Target, a BRCT domain of Xenopus laevis DNA topoisomerase 2-binding protein 1-A: YLCPIFRGCTICVTGLSSLDRKEVQRLTALHGGEYTGQLKMNESTHLIVQEAKGQKYECARKWNVHCISVQWFFDSIEKGFCQDETMYKI

Starting antibody Fv: VH: EVQLVQSGAEVKKPGASVKVSCKASGYAFILYPYHWVRQAPGQGLEWIGGINLEDGNTKYRRKFQGRVTMTADTSTSTVYMELSSLRSEDTAVYYCTRISEFIISLDRTYWGQGTLVTVSS VL: DVQVTQSPSSLSASVGDRVTITCRSSQSIDYEDGENTLSWYLHKPGKAPQLLIYGASNRASGVPDRFSGSGSGTDFTLTISSLQPEDFATYYCLQQLGISLTFGQGTKVEIK

Backbone model:
């Protein structure tokens, strides 16, 4: 049983390897969040971004989805609660 | 913050066993593999083995196979390493460390303070 | 089994020098997406090892930008662009293959 840190979060990723993407998906689900392979307007809340480029990144900015570094994700897990996204903006 | 706190120094005779503990603080103890690494006097860092807490699987460096056992107690967030049939060359500082298998979380690496194990007759 | 060899075994340098340490593995450690699991550590007597570089080239949190890593496949390099007094230590590369770890033999950086 794990703390639902990401309850209410719908998380998408861009620029990650297939192995790292699967790990984000697993950890998102374990902590009560939703993971999507596609960025979805009015549904996605967070996009984990490696580089500030690409279709997902541009759409996320346009749709006011949090564009954040992977540090947000792991800091939230380690601290046991969702961190302030503005500190991780990309 | 994550901390790894190890048990105290041990003095043992050849042929004995030692069991070193490593207590993890912080959230999500079972999400990460733990490793034991030692440094003998005048030597480099040497990996002994690791344990994956999600499935309990262990892997040991071949040199230690048959002499080392790694276990965990999730109720106390503690990992253990037991080394048997001790020899004088097992005298070393033993470290526990948490090291992810995934690049995106490799910077989340933590080390215990070390435990000196001295083997002397 | 994976073997990992560092070069040099030791070196003497002065504050301000550029230092280069190499690490060569007997197997390619790149994963299917071109990922590297090679890390670099700094180790001083009486202290736990400190992560400097992970994934061949990523600087760990709080590590000064004078430290950089590069390389792929079997050949990797740690560079210290301008050596500082606190950088005199022993440096290790670490190769991961699944849960298995292999350290290089270490490179001792001493004051000239």
């Amino acid at each position: 049983y794990l703390c639902p840190i990401f309850r209410g979060c719908t998380i998408c990723v861009t620029g990650l390897s297939s192995l790292d993407r699967k790990e984000v998906q697993r950890l998102t689900a374990l902590h009560g969040g939703e993971y999507t392979g596609q960025l979805k307007m009015n549904e996605s809340t967070h996009l984990i971004v490696q580089e500030a480029k690409g279709q997902k990144y541009e759409c996320a900015r346009k749709w006011n989805v949090h564009c954040i570094s992977v540090q947000w994700f792991f800091d939230s897990i380690e601290k046991g609660f969702c961190q302030d996204e503005t500190m991780y903006k990309i | 913050e994550v901390q790894l706190v190890q048990s105290g120094a041990e003095v043992k005779k050849p042929g004995a066993s030692v069991k070193v503990s490593c207590k993890a603080s912080g959230y999500a103890f079972i999400l990460y593999p733990y490793h034991w690494v030692r440094q003998a006097p005048g030597q480099g860092l040497e990996w002994i083995g690791g344990i994956n807490l999600e499935d309990g699987n262990t892997k040991y460096r071949r040199k230690f196979q048959g002499r080392v056992t790694m276990t965990a107690d999730t109720s106390t967030s503690t990992v253990y390493m037991e080394l048997s049939s001790l020899r004088s060359e097992d005298t070393a500082v033993y470290y526990c460390t948490r090291i992810s298998e995934f690049i995106i979380s490799l910077d989340r690496t933590y080390w215990g303070q070390g435990t000196l194990v001295t083997v002397s007759s | 089994d994976v073997q990992v060899t560092q070069s040099p075994s030791s070196l003497s340098a002065s504050v301000g020098d550029r230092v280069t340490i190499t690490c060569r593995s007997s197997q390619s450690i790149d994963y299917e997406d071109g990922e590297n699991t090679l890390s670099w550590y700094l180790h001083k007597p009486g202290k736990a090892p400190q992560l400097l570089i992970y994934g061949a080239s990523n600087r760990a949190s709080g590590v000064p930008d004078r430290f950089s890593g590069s390389g792929s496949g079997t050949d990797f390099t740690l560079t210290i662009s301008s050596l500082q007094p606190e950088d005199f230590a022993t440096y290790y590369c670490l190769q991961q293959l699944g849960i298995s770890l292999t350290f290089g033999q270490g490179t001792k950086v001493e004051i000239k």

The site comprises the target's loop residues Leu16 and Ser17 and two helical stretches, Ser18 to Leu27 and Val70 to Glu78. It mixes hydrophobic side chains, such as Leu19 and Phe74, with several acids and the basic Arg26.

Numbering is sequential along each chain. Antibody residues are marked heavy or light, and unmarked residues belong to the target. Every structure and every effect on binding described here comes from computation, not experiment.

Q: The first candidate changes heavy alanine 28 to threonine and heavy arginine 108 to phenylalanine. The alanine only grazes Ile77, while the arginine, in CDR-H3, hydrogen-bonds to Gln71, rests against Phe74 and forms salt bridges with Asp75 and Glu78. What is the predicted consequence for binding?

A: Decline. The drop is large, and no reliable binding pose emerges. Phenylalanine cannot pair with the two acids, a likely cause, although the mutations are not tested separately.

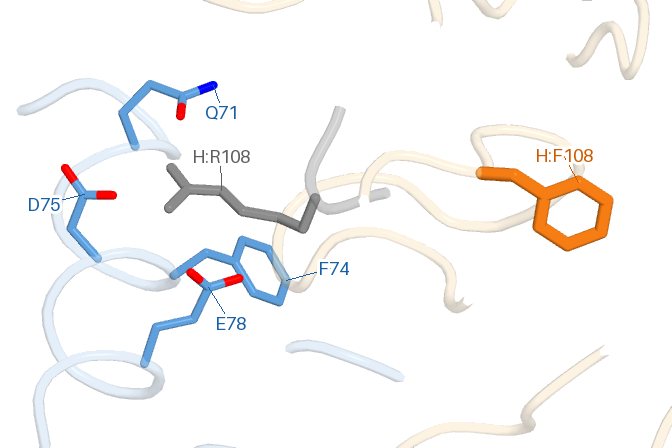
Heavy arginine 108 (gray) to phenylalanine (orange), laid onto the earlier pose, with target Gln71, Phe74, Asp75 and Glu78 (blue). These views use one predicted model apiece and draw its polar contacts as dashes; the text goes by what most predictions agree on, which may be fewer bonds.

Q: Light leucine 97, in CDR-L3, has no lasting contact with the target. Would changing it to tyrosine be expected to give me a better binder than I have now?

A: No, a roughly equivalent one is predicted. The tyrosine also fails to engage the target, which probably explains the result, even though light Asp33 loses its contacts with Ser17 and Ser18. The mutation is not kept.

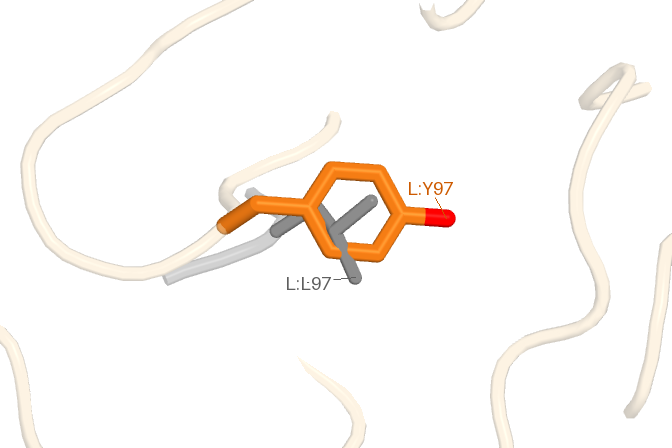
Light leucine 97 to tyrosine, with no target residue near enough to draw.

Q: Heavy isoleucine 104 sits among Leu16, Asp20, Val70 and Phe74. Light glutamate 35 hydrogen-bonds to Ser17 but lies near the like-charged Asp20. With the isoleucine changed to phenylalanine and the glutamate to asparagine, would the candidate be expected to bind less well than the running best?

A: Yes, the predicted binding is weaker, and the pose becomes uncertain. The rigid ring may fit poorly where isoleucine sits, outweighing any relief of charge repulsion, but the light-chain mutation could also be responsible.

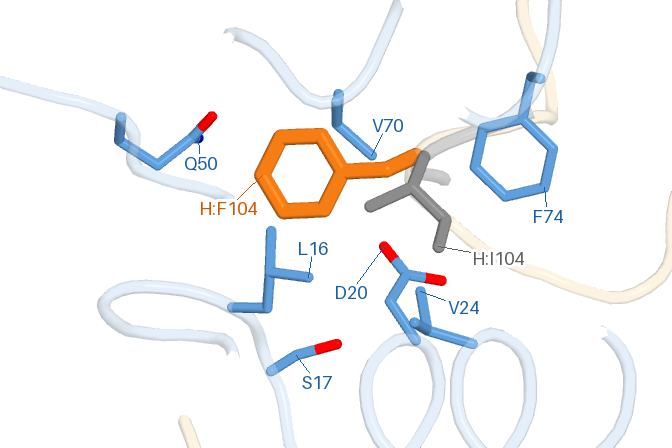
Heavy isoleucine 104 to phenylalanine, among target residues including Leu16, Asp20, Val70 and Phe74.

Q: This candidate changes heavy isoleucine 104 to proline, in that same largely hydrophobic patch, and heavy aspartate 107, which hydrogen-bonds to Gln71, to proline. Is the binder expected to become stickier?

A: No, it is predicted to be much less sticky, and it cannot be placed reliably on the target. Proline restricts the backbone and lacks an amide hydrogen, so two of them may distort CDR-H3 as well as remove contacting side chains.

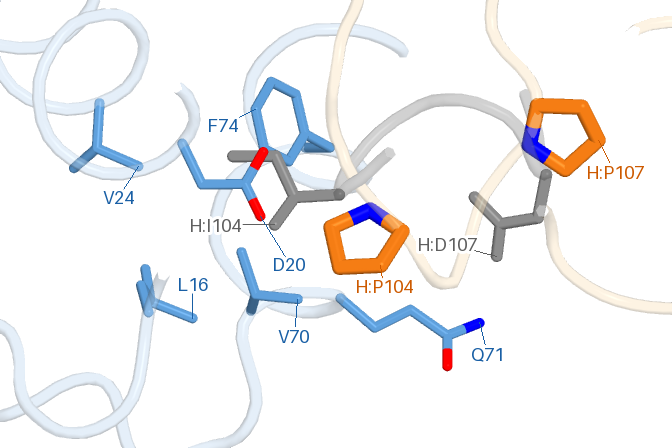
Heavy isoleucine 104 and heavy aspartate 107 to prolines, near target Leu16, Asp20, Val70, Gln71 and Phe74.

Q: Heavy serine 105 lies against Phe74, and light glutamate 32 hydrogen-bonds to Ser18. Would changing the former to aspartate and the latter to isoleucine be expected to compromise the binder's hold?

A: Yes, the predicted hold weakens greatly, with no dependable pose to inspect. A carboxylate may be unwelcome beside an aromatic ring on an acidic surface, and isoleucine's side chain cannot hydrogen-bond. Either could be the cause.

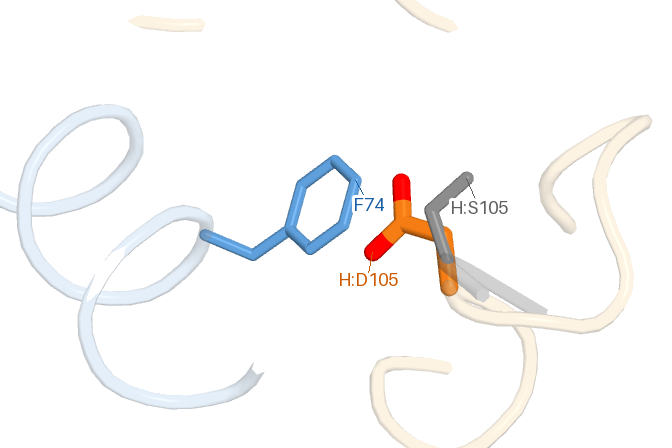
Heavy serine 105 to aspartate, beside target Phe74.

Q: Heavy phenylalanine 102, in CDR-H3, rests on Leu19 and Glu23. Could you tell me whether changing it to tyrosine is predicted to improve on the running best?

A: Yes, by a large margin, and this becomes the running best. Tyrosine touches the same residues, so the differences lie elsewhere. Light Tyr31 gains a hydrogen bond to Asp20, heavy Ile104 reaches Glu23, and heavy Val2 meets Glu78. Meanwhile light Asp33 releases Ser17 and Ser18, and heavy Arg108 loses its packing against Asp75. The hydroxyl may suit this acidic neighbourhood while the ring preserves packing, but the tyrosine's own contacts do not explain the gain.

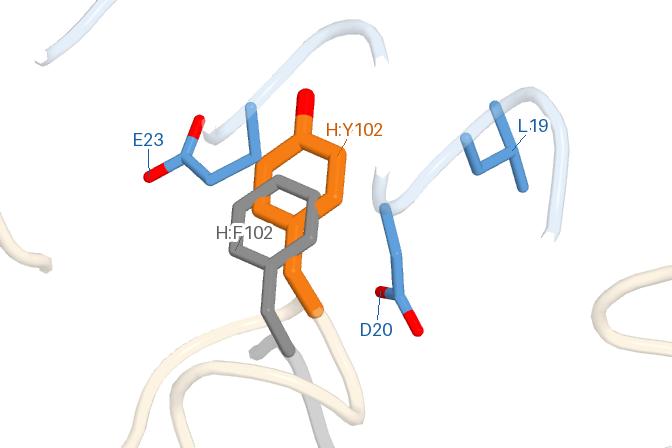
Heavy phenylalanine 102 to tyrosine, with target Leu19, Asp20 and Glu23.

Q: Light tyrosine 31, in CDR-L1, now lies against Leu19 and Asp20 and hydrogen-bonds to the latter. What verdict describes the predicted effect of changing it to glutamate?

A: Decline, and a steep one. Glutamate makes no stable target contact, and neighbouring light Glu32 loses its packing with Ser17 and Leu19. An acid probably fails twice here: it cannot cover Leu19 as a ring does, and it repels Asp20.

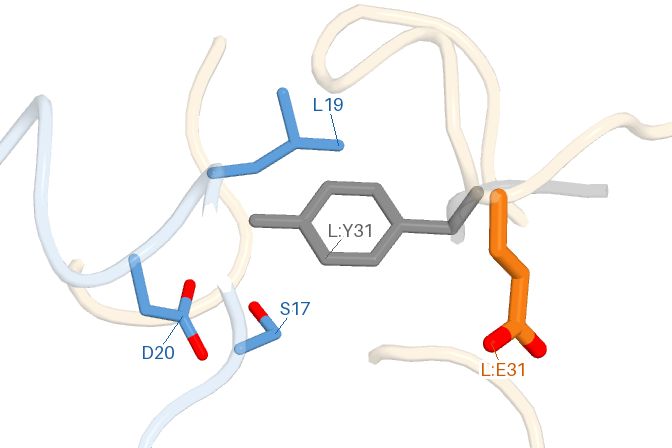
Light tyrosine 31 to glutamate, with target Ser17, Leu19 and Asp20.

Q: Heavy leucine 31, in CDR-H1, touches Leu27 and hydrogen-bonds through its backbone to Arg26. If I order heavy leucine 31 to tryptophan, am I predicted to get a better binder?

A: No, a far worse one is expected. Tryptophan keeps those contacts and adds Leu2 and Leu30, while heavy Tyr27 trades Ile77 for Gly80. The bulk may displace the loop, but the contacts offer no clear explanation. Touching more of the target need not help.

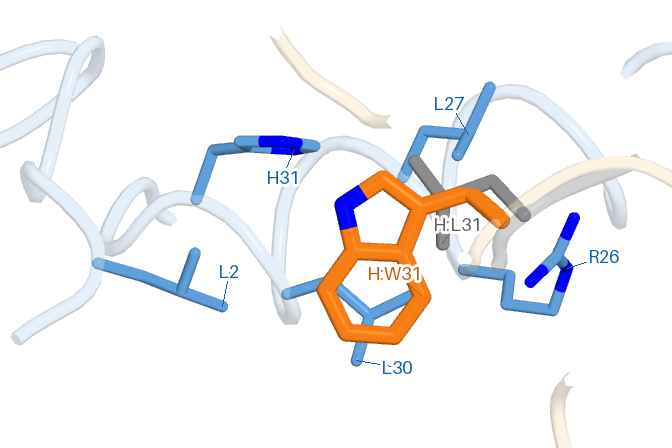
Heavy leucine 31 to tryptophan, with target Leu2, Arg26, Leu27, Leu30 and His31.

Q: Heavy tyrosine 102 covers Leu19 and Glu23, and heavy tyrosine 110 touches and hydrogen-bonds to Glu78. Would the antibody be expected to bind less well after changing the first to aspartate and the second to methionine?

A: Yes, it is predicted to bind much less well, and no trustworthy pose results. Aspartate would replace a ring with a negative charge near Glu23, and methionine lacks the hydroxyl to offer Glu78. Both plausibly contribute.

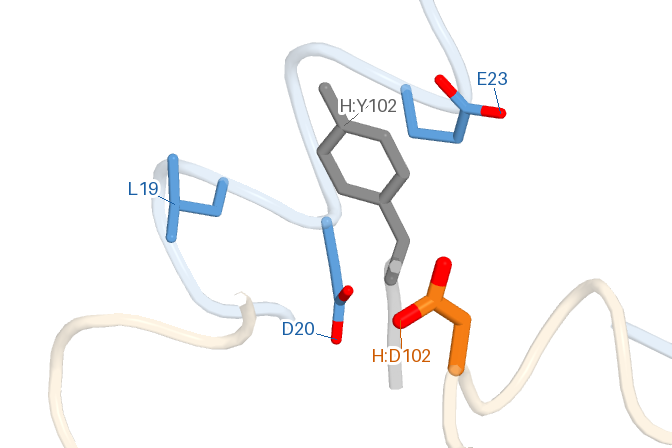
Heavy tyrosine 102 to aspartate, laid onto the earlier pose, with target Leu19, Asp20 and Glu23.

Q: Heavy isoleucine 104 now contacts Leu16, Asp20, Glu23, Val70 and Phe74, and its backbone hydrogen-bonds to Asp20. Heavy serine 105 touches Phe74. Is changing the isoleucine to leucine and the serine to arginine expected to make the binder stickier?

A: No, it is predicted to be far less sticky. Leucine loses Leu16, Glu23 and the backbone hydrogen bond. Arginine keeps Phe74 and forms a salt bridge with Glu23, but comes close to the positive Arg26. Glu78 also loses its salt bridge with heavy Arg108 and its hydrogen bond with heavy Tyr110. The new charge pair apparently cannot make up for a less well seated loop.

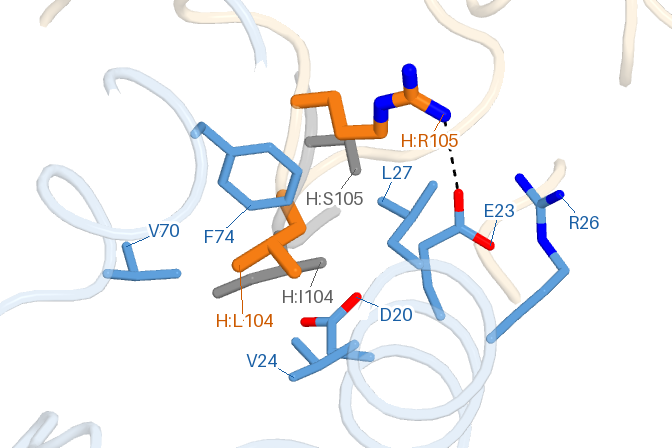
Heavy isoleucine 104 to leucine and heavy serine 105 to arginine, near target Asp20, Glu23, Arg26, Val70 and Phe74.

Q: Heavy glutamate 54, in CDR-H2, forms a salt bridge with Arg26. Would changing it to tyrosine be expected to loosen the binder's hold?

A: Yes, the modelled hold loosens sharply. Tyrosine lies against Arg26 but cannot balance its charge, which suggests that the salt bridge matters more than contact alone.

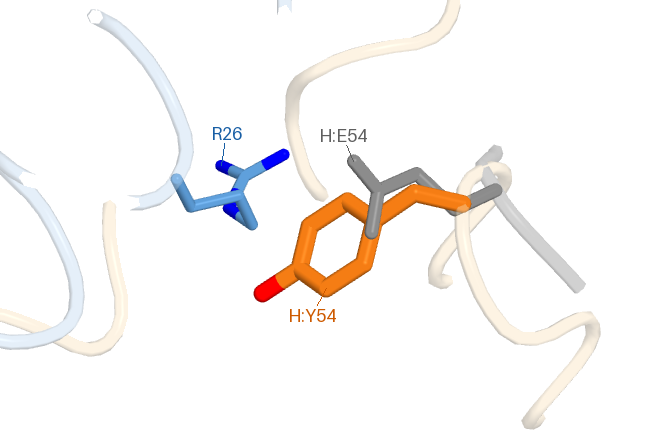
Heavy glutamate 54 to tyrosine, beside target Arg26.

Q: This candidate changes heavy tyrosine 102, on Leu19 and Glu23, back to phenylalanine, and heavy aspartate 107, hydrogen-bonded to Gln71, to asparagine. Could you say whether it is predicted to be an improvement?

A: No, it is a large predicted step backward. Asparagine only brushes Gln71. Phenylalanine keeps the ring's contacts, but light Tyr31 leaves Asp20, heavy Ile104 leaves Glu23, and light Asp33 returns to Ser17 and Ser18. This largely mirrors what happens when tyrosine is introduced alone, so the missing hydroxyl is a likely cause. The asparagine's share is unknown.

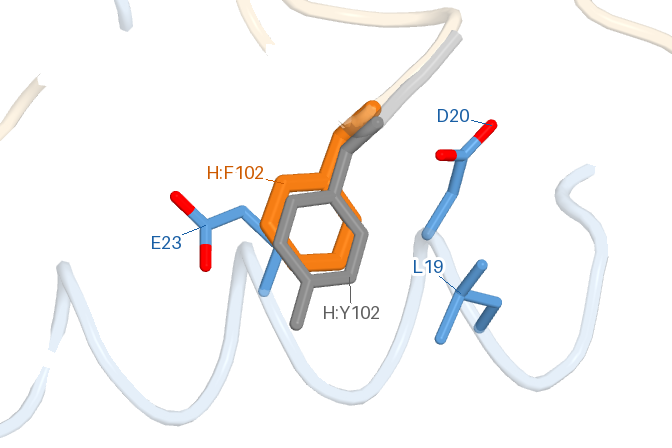
Heavy tyrosine 102 to phenylalanine, with target Leu19, Asp20 and Glu23.

Q: Heavy tyrosine 27 contacts Leu2, Cys3, Ile5, His31 and Ile77, hydrogen-bonding to His31 and the Cys3 backbone. Light glutamate 32 lies along Ser17, Ser18 and Leu19, hydrogen-bonding to the backbone of the last two. What is predicted for heavy tyrosine 27 to methionine together with light glutamate 32 to serine?

A: Improvement. Both mutations join heavy Tyr102 in the running best. Methionine gives up the tyrosine's contacts and merely grazes Glu78, while serine keeps the packing and hydrogen bond with Leu19. Heavy Tyr32 now touches and hydrogen-bonds to Glu23, and light Asp33 bonds to the Ser18 backbone. Removing an acid from the acidic CDR-L1 may ease its approach to the target, or the antibody may settle differently. Neither mutation can be credited alone.

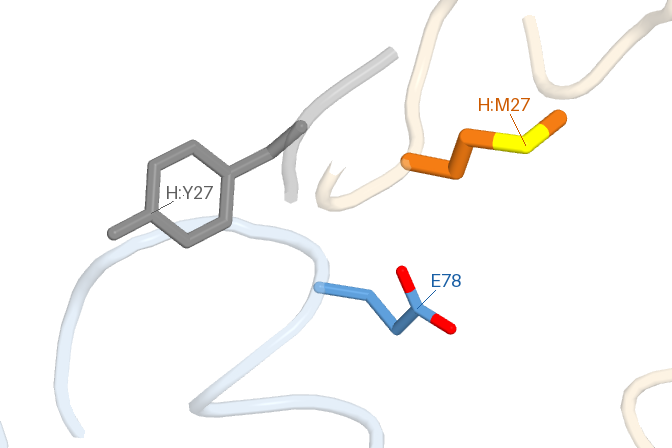
Heavy tyrosine 27 to methionine, with the old binder laid onto the new pose, near target Glu78.

Q: Heavy alanine 28 scarcely reaches Ile77, and light serine 32 holds Leu19. Would ordering heavy alanine 28 to asparagine with light serine 32 to glutamate be expected to give me a better binder?

A: No, a much worse one is predicted. Asparagine gains packing with Ile77 and backbone hydrogen bonds to Glu78, but glutamate only skims Ser18, Leu19 and Lys22. Light Tyr31 loses Asp20, and heavy Tyr32 loses its packing with Glu23. The pattern suggests that the restored acid unsettles CDR-L1, though the asparagine may contribute.

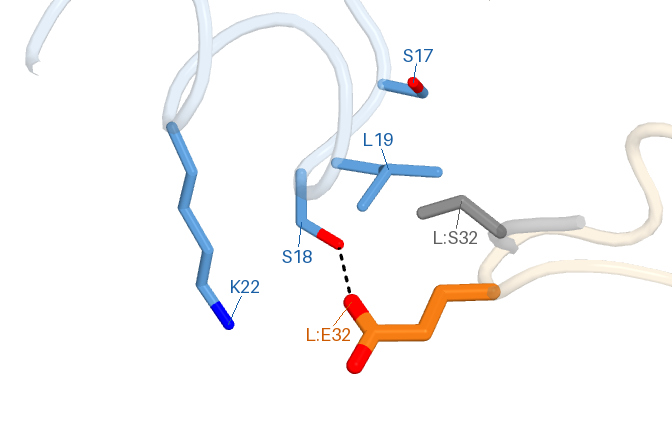
Light serine 32 to glutamate, with target Ser17, Ser18, Leu19 and Lys22.

Q: Heavy tyrosine 102 still rests on Leu19 and Glu23. Would changing it to leucine be expected to weaken binding?

A: Yes, the predicted binding is far weaker, with no convincing pose. Hydrophobicity alone seems insufficient here, and the flat ring and its hydroxyl probably both matter.

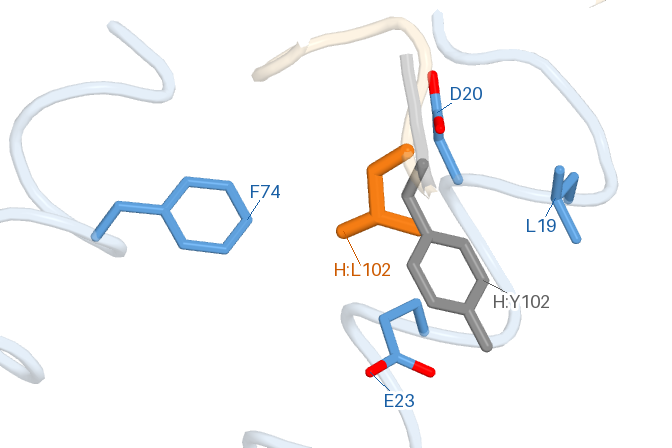
Heavy tyrosine 102 to leucine, with target Leu19, Asp20, Glu23 and Phe74.

The best design overall carries heavy tyrosine 27 to methionine, heavy phenylalanine 102 to tyrosine and light glutamate 32 to serine. It is predicted to bind far better than the starting design, with a confidently modelled interface.

Final sequence: VH: EVQLVQSGAEVKKPGASVKVSCKASGMAFILYPYHWVRQAPGQGLEWIGGINLEDGNTKYRRKFQGRVTMTADTSTSTVYMELSSLRSEDTAVYYCTRISEYIISLDRTYWGQGTLVTVSS VL: DVQVTQSPSSLSASVGDRVTITCRSSQSIDYSDGENTLSWYLHKPGKAPQLLIYGASNRASGVPDRFSGSGSGTDFTLTISSLQPEDFATYYCLQQLGISLTFGQGTKVEIK

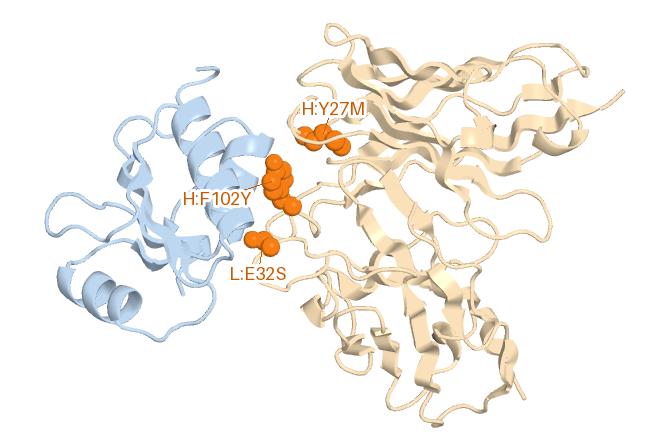
The whole final complex, with the target pale blue, the binder pale orange and the side chains that differ from the start as orange spheres.

For this target, the predictions favor an interface centred on CDR-H3. The clearest preference is tyrosine at heavy 102, over Leu19 and Glu23. Paired mutations suggest, less directly, keeping isoleucine at heavy 104 among Leu16, Val70 and Phe74, a small neutral residue at heavy 105, and arginine at heavy 108 beside Gln71 and Asp75.

Around that centre, the predictions favor glutamate at heavy 54 opposite Arg26, leucine at heavy 31 against Leu27, and tyrosine at light 31 to cover Leu19 and bond with Asp20. Methionine at heavy 27 and serine at light 32 are favored as a pair. Heavy Tyr32 and heavy Arg98 engage Glu23 and Glu78 respectively in the final model, though neither is tested by mutation.

The predictions argue against new acids near Asp20 or Glu23, prolines in CDR-H3, bulky rings in place of the aliphatic side chains at heavy 31 and heavy 104, and trading a salt bridge for packing alone.